A nanobody against a ketosteroid isomerase-like protein

The starting design was a 125-residue nanobody (VHH), set against a ketosteroid isomerase-like protein from Alphaproteobacteria with all three CDRs at the interface. The structures and the shifts in binding described here were all computed by a model that judges predicted interfaces; none was measured.

Target sequence: MTGKELAEAVFGRVDAMKPEAFAELLTEDGSFTFGNFPAAVGREAAAQAVSDFFAGIDGISHDIQDVWESGDTVIVKLGVTYDRKDGQSITLPCANIWTCRDGKIADYRIYMDVNPVFA

Starting nanobody: QVQLVESGGGSVQAGGSLRLSCAASGQTFIIYAMGWFRQAPGKEREGVAALPQMFRYAYYADSVKGRFTVSLDNAKNTVYLQMNSLKPEDTALYYCAAGTYASSSKLEPEGYDYWGQGTQVTVSA

The predicted pose of the binder on its target:
Amino acid sequence: MTGKELAEAVFGRVDAMKPEAFAELLTEDGSFTFGNFPAAVGREAAAQAVSDFFAGIDGISHDIQDVWESGDTVIVKLGVTYDRKDGQSITLPCANIWTCRDGKIADYRIYMDVNPVFA
Amino acid sequence: QVQLVESGGGSVQAGGSLRLSCAASGQTFIIYAMGWFRQAPGKEREGVAALPQMFRYAYYADSVKGRFTVSLDNAKNTVYLQMNSLKPEDTALYYCAAGTYASSSKLEPEGYDYWGQGTQVTVSA
């Protein structure tokens, strides 16, 4: 599975707002880290962290702009559209950096300024 | 190591309002979520409100929904509980709690690792 195919699988599941289905793409011990927040370690914790995020929005859509691969590392440049609880939508730049193991993501990191989603 | 200090408790007549504060100190960067709990005499401790820090969507017990609001001041590491339209059944010792991981049990004590000493709220008829 290429990094692009993996990114399509990841964001297909996230855009469908399916936290457990997203977490199946992580290794059993995989970590999910959003910016400076504490890492969620393991599939169950990662699914719960994603579920907490979904509770704060009404919808999400990822536009995959570029994907780079180097060894086990995948880097994804994104535009992400959020449907806010106040009825407005906003599109923000985002990057993901993943370290992969055995076709799964062992370390999932998100880099963005998410504050405008909740302003 | 996180320390939590509650304040703002007191006595009020039914229909009144109070605002509780919980100041967090120490290793506050490990906090995933802040919660408010309460315990009335002869009852088990119950969750009132919870606020995961990541995206700041608040969870509430059904009994307080619409009357209580939890909020956060990140600059002061302080979480607040605004309690409006208070009823005698809201009388309890109110505890602030901090959890260090994402938990499916937002309003259950088992999801929280650090606890304050509590602040008393008394609502008279």

Residues are numbered sequentially along each chain, not by an antibody scheme. The nanobody straddled a target helix carrying Q48, A49, D52, F53, A55 and G56. Its Y32 in CDR1 and Y59 in CDR2 hydrogen-bonded to the target's D52, and K106 in CDR3 formed a salt bridge with the same aspartate. From CDR2, M54 lay against the target's F34 and F37, F55 against F34, D52, F53 and F118, and Y57 over A55 and G56. In CDR3, A102 rested on the target's Q48 and A49. Each trial edited the running best and was compared with it; edits are always to the binder.

Trial 1. A102V/S104K, both in CDR3, came out ahead in the prediction. Valine kept the alanine's contacts with the target's Q48 and A49 and also reached A40, as suits a small branched hydrophobe on an alanine-rich surface. S104 had only grazed Q48, whereas the lysine lay along Q48 and E44 and formed a salt bridge with the glutamate. Either gain could have outweighed the loss of the hydrogen bond from the binder's Y59 to D52. The pair became the running best.

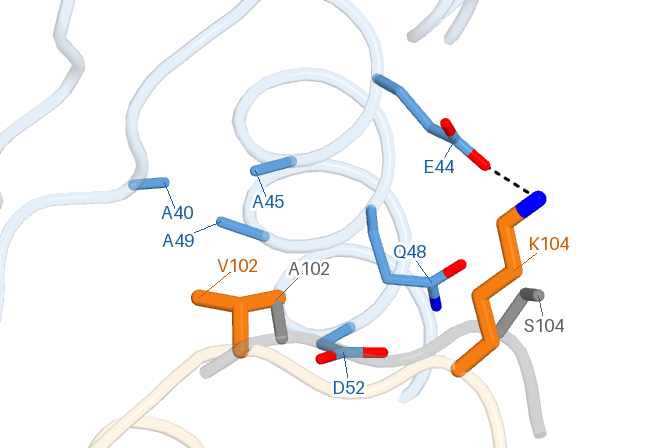
A102V/S104K near the target's A40, E44, Q48 and A49, with old side chains in gray, new ones in orange and target residues in blue. Dashes in these pictures mark polar contacts in a single prediction; a bond that most other predictions lack is treated as absent in the text.

Trial 2. P52V/Y57V, in CDR2, was predicted to boost binding greatly. The proline had made no lasting contact, but V52 met the target's F37 and D52. At position 57, valine stayed on the target's A55 and gave up G56. Nearby, the binder's Y32 and F55 gained contact with F37, and M54 with V114. This suggests that the loop settled more closely onto the hydrophobic patch, helped by losing the proline's constraint, the tyrosine's bulk, or both. Both edits were carried forward.

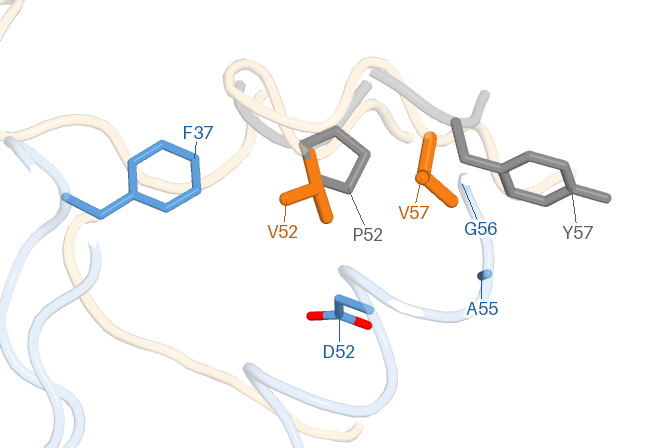
P52V/Y57V with the target's F37, D52, A55 and G56.

Trial 3. With I31G in CDR1 and F55Y in CDR2, the design was predicted to bind worse. Position 31 only brushed the target's F37 and P38, before and after. Y55 kept D52, F53 and F118 but lost the phenylalanine's contacts with F34 and F37. The binder's Y32 and V52 also left F37, and Y32 left P38, although I30 picked up N36 and F37. A hydroxyl is costly to bury among aromatic rings, which may be the reason, but the glycine could also have loosened CDR1. Neither edit was kept.

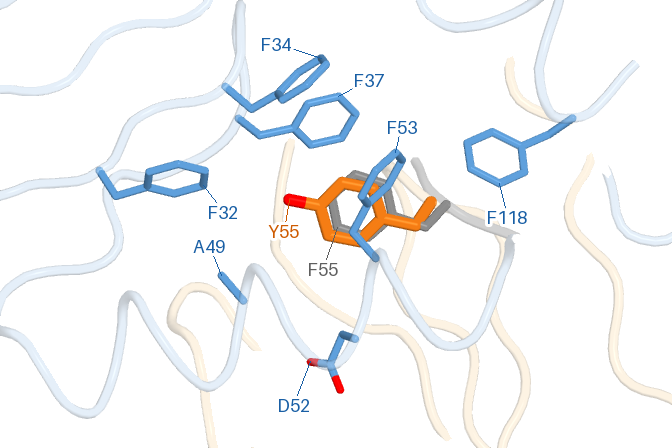
F55Y among the target's F34, F37, D52, F53 and F118.

Trial 4. I30V/M54S/Y59K/V102F, spread over all three CDRs, fell far behind in the prediction. V30 gained the target's N36 and F37, while S54 kept F37 but lost the methionine's F34 and V114. The binder's Y59 was again hydrogen-bonded to D52 in the running best, and lysine there found no stable partner despite its complementary charge. F102 touched the same A40, A45, Q48 and A49 as valine, so the ring reached nothing new. The lost hydrogen bond and crowding at 102 are plausible causes, though neither was isolated. The running best stood.

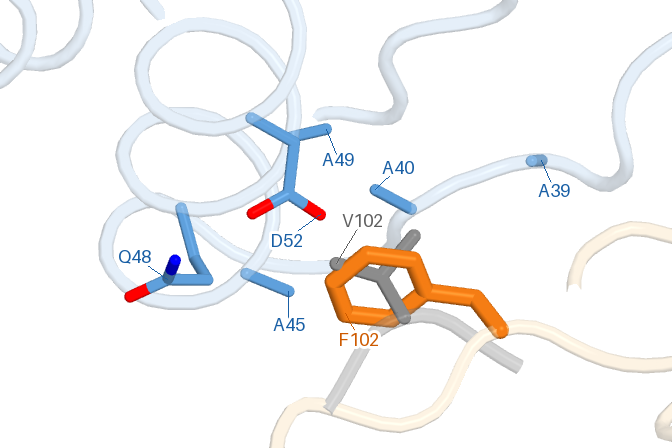
V102F beside the target's A40, A45, Q48 and A49.

Trial 5. V57Y/V102A, restoring two starting residues, was predicted to impair binding severely. Tyrosine regained the target's G56 alongside A55, while alanine lost A40 and A45. The binder's Y32 lay closer against D52 and came away from P38. Touching more of the helix from position 57 evidently did not compensate, and either reversion could have been responsible. Both were dropped.

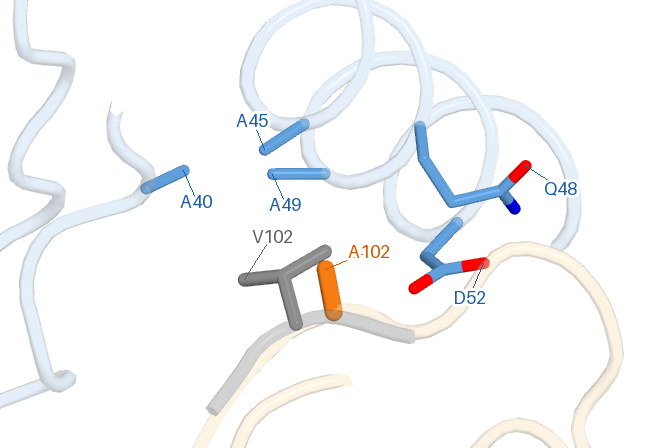
V102A with the target's A40, A45, Q48 and A49.

Trial 6. Q53I/V102A left predicted binding about the same. In CDR2, Q53 had skimmed the target's F37, and isoleucine made no persistent contact. A102 again lost A40 and A45, and the binder's Y32 again lost P38. Since the same alanine was tolerated here, Y57 looks the likelier culprit in trial 5, unless I53 was offsetting a cost at 102. The running best was unchanged.

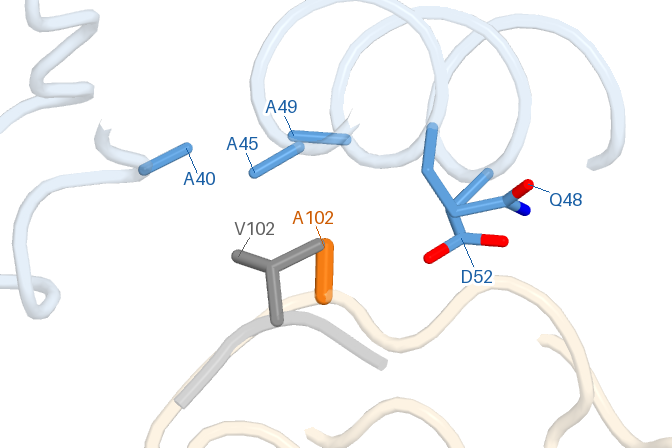
V102A facing the target's A40, A45, Q48 and A49.

Trial 7. M54F/F55L/Y59A/S103D made the nanobody far less likely to bind, by the model. The variant could not be placed reliably, so only the old contacts are informative. M54 and F55 had together covered the target's F34, F37, F53, V114 and F118, Y59 had hydrogen-bonded to D52, and S103 had lain at the edge of Q48. The edits reshaped the hydrophobic contact, removed a hydrogen-bond donor and put a negative charge near an acidic helix. Any of these might have hurt, and none was kept.

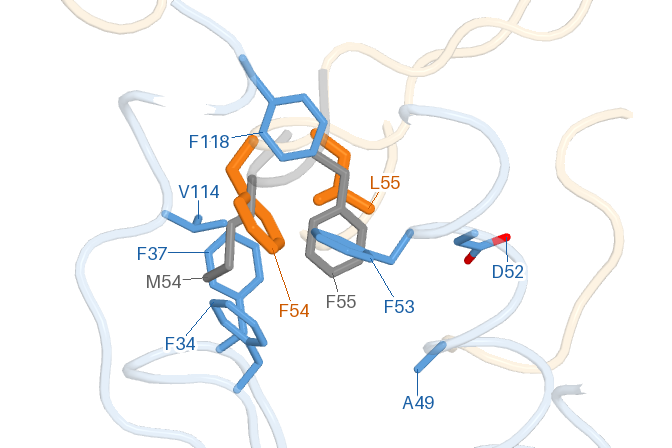
M54F/F55L with the target's F34, F37, F53, V114 and F118.

Trial 8. I30L/Y32L, in CDR1, was predicted to bind far worse. Again no trustworthy pose emerged. I30 had been only marginally in contact with the target's P38, but Y32 had rested against F37 and P38 while hydrogen-bonding to D52. Leucine offers neither a flat ring nor a hydroxyl, which makes position 32 the stronger suspect. The pair was discarded.

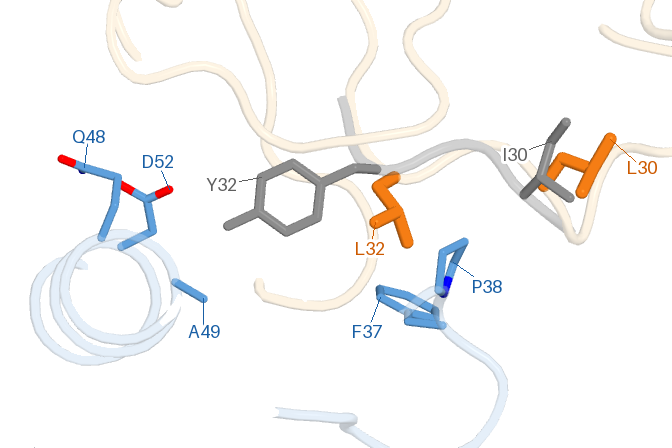
I30L/Y32L near the target's F37, P38 and D52.

Trial 9. M54G/S103V, in CDR2 and CDR3, was predicted to improve binding. Glycine gave up the methionine's hold on the target's F34, F37 and V114, retaining only a light touch on F37 and F118. The binder's Y32 and V52 also lost F37, and V103 grazed Q48 just as serine had. The contacts do not explain the gain; glycine may have allowed an easier backbone turn next to F55. The methionine was apparently dispensable, which weakens it as an explanation for trial 4. This became the running best.

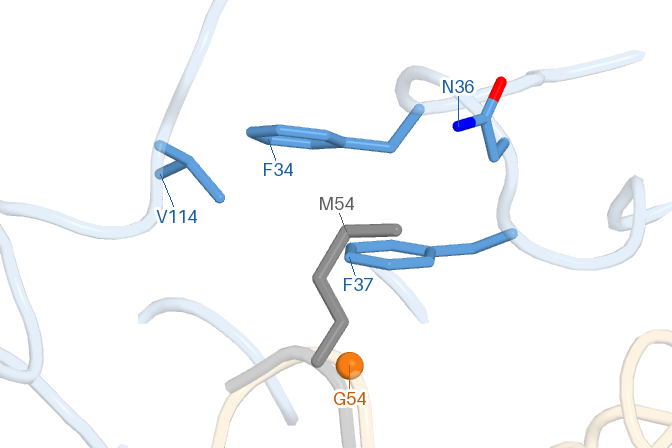
M54G beside the target's F34, F37 and V114.

Trial 10. F29S/F55Y/V57Y/V102A came out far behind in the prediction. Position 29, in CDR1, stayed on the fringe near the target's P38. Y55 lost F34, as in trial 3, though it held F37 this time. Y57 reached only A55, as valine had, A102 lost A40 and A45, and the binder's Y32 moved against D52. Both tyrosines had appeared in earlier setbacks, so they are the natural suspects, but the cost cannot be apportioned. Nothing was carried forward.

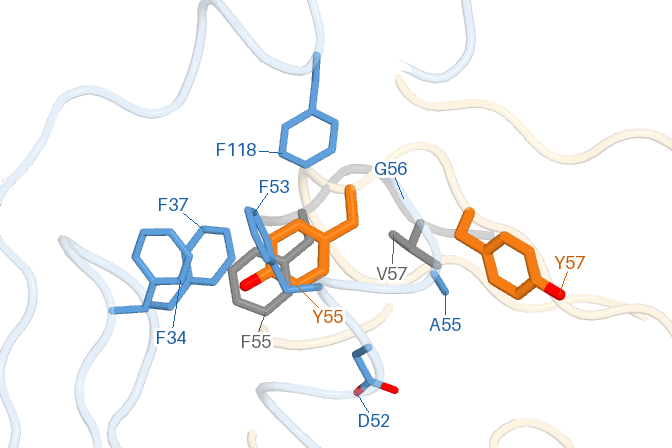
F55Y/V57Y with the target's F34, F37, F53, A55, G56 and F118.

Trial 11. Y32I/F55W was predicted to diminish binding sharply. The model found no dependable placement for it. Y32 had touched the target's P38 and hydrogen-bonded to D52, which an isoleucine side chain cannot do. F55 had sat among F34, F37, F53 and F118, where an indole may have been too large. The running best remained.

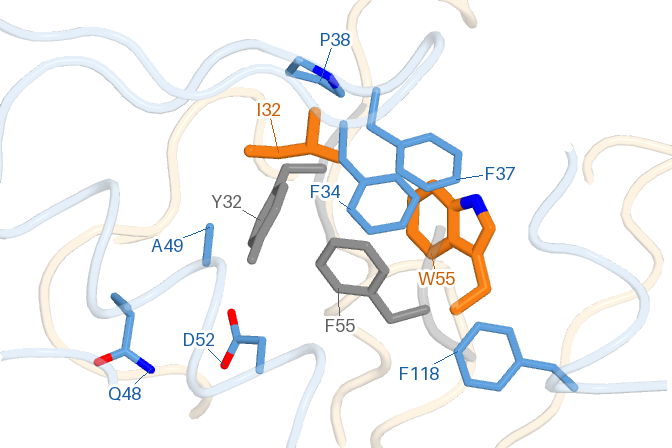
Y32I/F55W laid onto the earlier design's pose, with the target's F34, F37, P38, D52 and F118.

Trial 12. I30S/Q53V, in CDR1 and CDR2, made binding more likely, by the model. Serine skirted the target's P38 as isoleucine had, and neither residue at 53 held a contact. The interface offers no explanation, so the benefit may have come from loop conformation or from removing an exposed hydrophobe at 30. Both edits joined the running best.

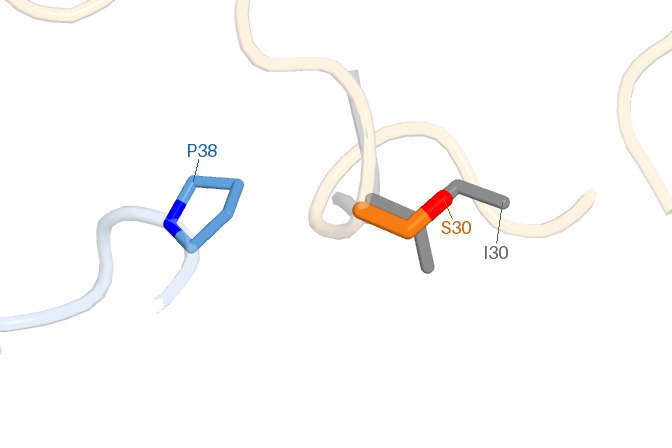
I30S next to the target's P38.

Trial 13. For Y32H/F55W, predicted binding was far worse. Histidine lost the tyrosine's hydrogen bond to the target's D52 and only brushed F37, P38 and D52, probably being too short to reach. W55 kept F34, F37, D52 and F53 and added F118, but the binder's R56 lost its own contact with F118. The larger ring thus seemed merely to take over a neighbor's contact. As in trial 11, the two positions changed together and cannot be separated. Neither edit was retained.

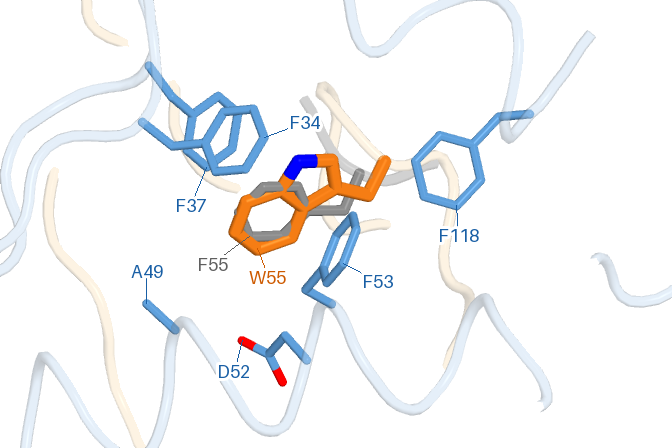
F55W among the target's F34, F37, D52, F53 and F118.

Trial 14. S30T/K104Y made no real difference to predicted binding. T30 stayed at the margin of the target's P38. K104 by now touched only Q48, without its earlier salt bridge, whereas tyrosine lay along E44, A45 and Q48 and hydrogen-bonded to the backbone of A45. The target's A49 lost contact with the binder's V102 and gained it with Y32. The added contacts brought no net benefit, suggesting a tolerant position at the rim. The running best stayed as it was.

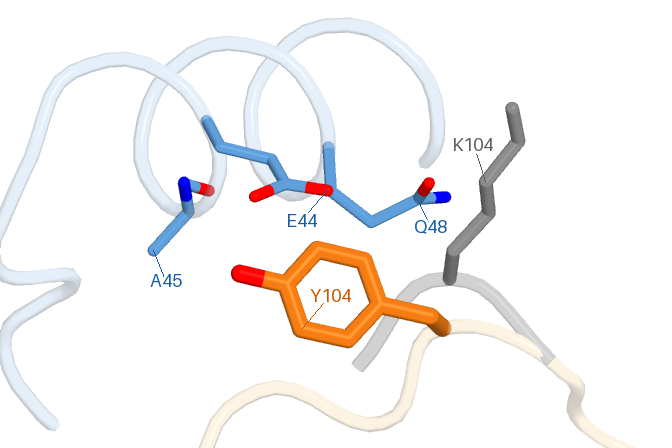
K104Y with the target's E44, A45 and Q48.

Trial 15. F29S/T100K/Y101E/G111N, in CDR1 and CDR3, was predicted to bind better. F29 had grazed the target's N36 and P38, and serine grazed only P38. K100 lost the threonine's faint touch on P38, while positions 101 and 111 had no settled contact before or after. Direct contacts do not account for the gain; trading aromatics for polar residues may have favored the loops' bound shapes. All four edits were kept.

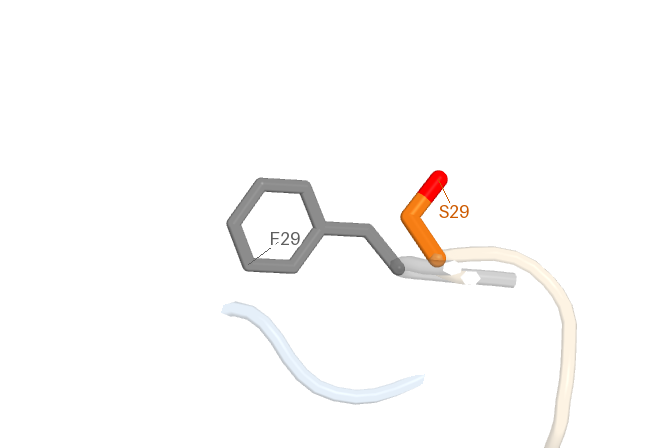
F29S, with no target residue close enough to be drawn.

That last variant was the best overall. It combined the edits of trials 1, 2, 9, 12 and 15, had a confidently modelled interface, and was predicted to bind far better than the start.

Final nanobody: QVQLVESGGGSVQAGGSLRLSCAASGQTSSIYAMGWFRQAPGKEREGVAALVVGFRVAYYADSVKGRFTVSLDNAKNTVYLQMNSLKPEDTALYYCAAGKEVVKSKLEPENYDYWGQGTQVTVSA

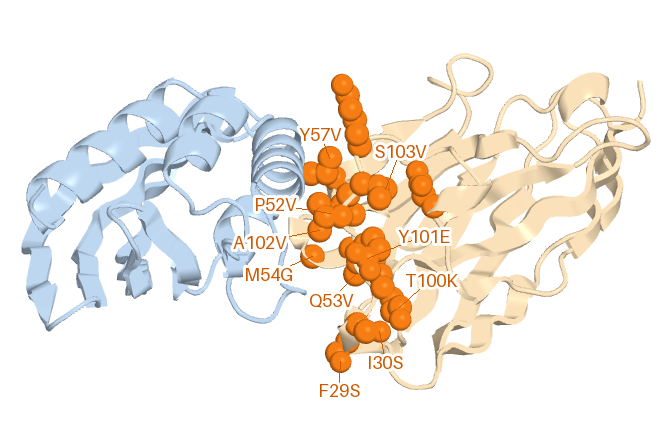
The whole final complex, with the target in pale blue, the binder in pale orange and the side chains that differ from the start as orange spheres.

The predictions favor a binder that surrounds the target's D52 with polar partners: tyrosines at 32 and 59 for hydrogen bonds, and K106, which was never varied, for a salt bridge. Beside these they favor phenylalanine at 55 against the target's F34, F37, A49 and F53, with the binder's R56 covering F118. Compact valines suited the helix, V52 against the target's D52, V57 against A55, and V102 against A40, A45, Q48 and A49, although alanine at 102 was tolerated once. Position 104 accepted lysine or tyrosine, and 54 needed no side chain. Small or polar residues at the margin, such as S29 and S30, accompanied gains that the contacts did not explain.

The predictions argue against replacing the binder's Y32, F55 or Y59, and against large rings at 54, 57 or 102. Each of those changes came with other edits, so the warnings rest on patterns and chemistry, and are firmest where setbacks recurred, at 32, 55 and 57.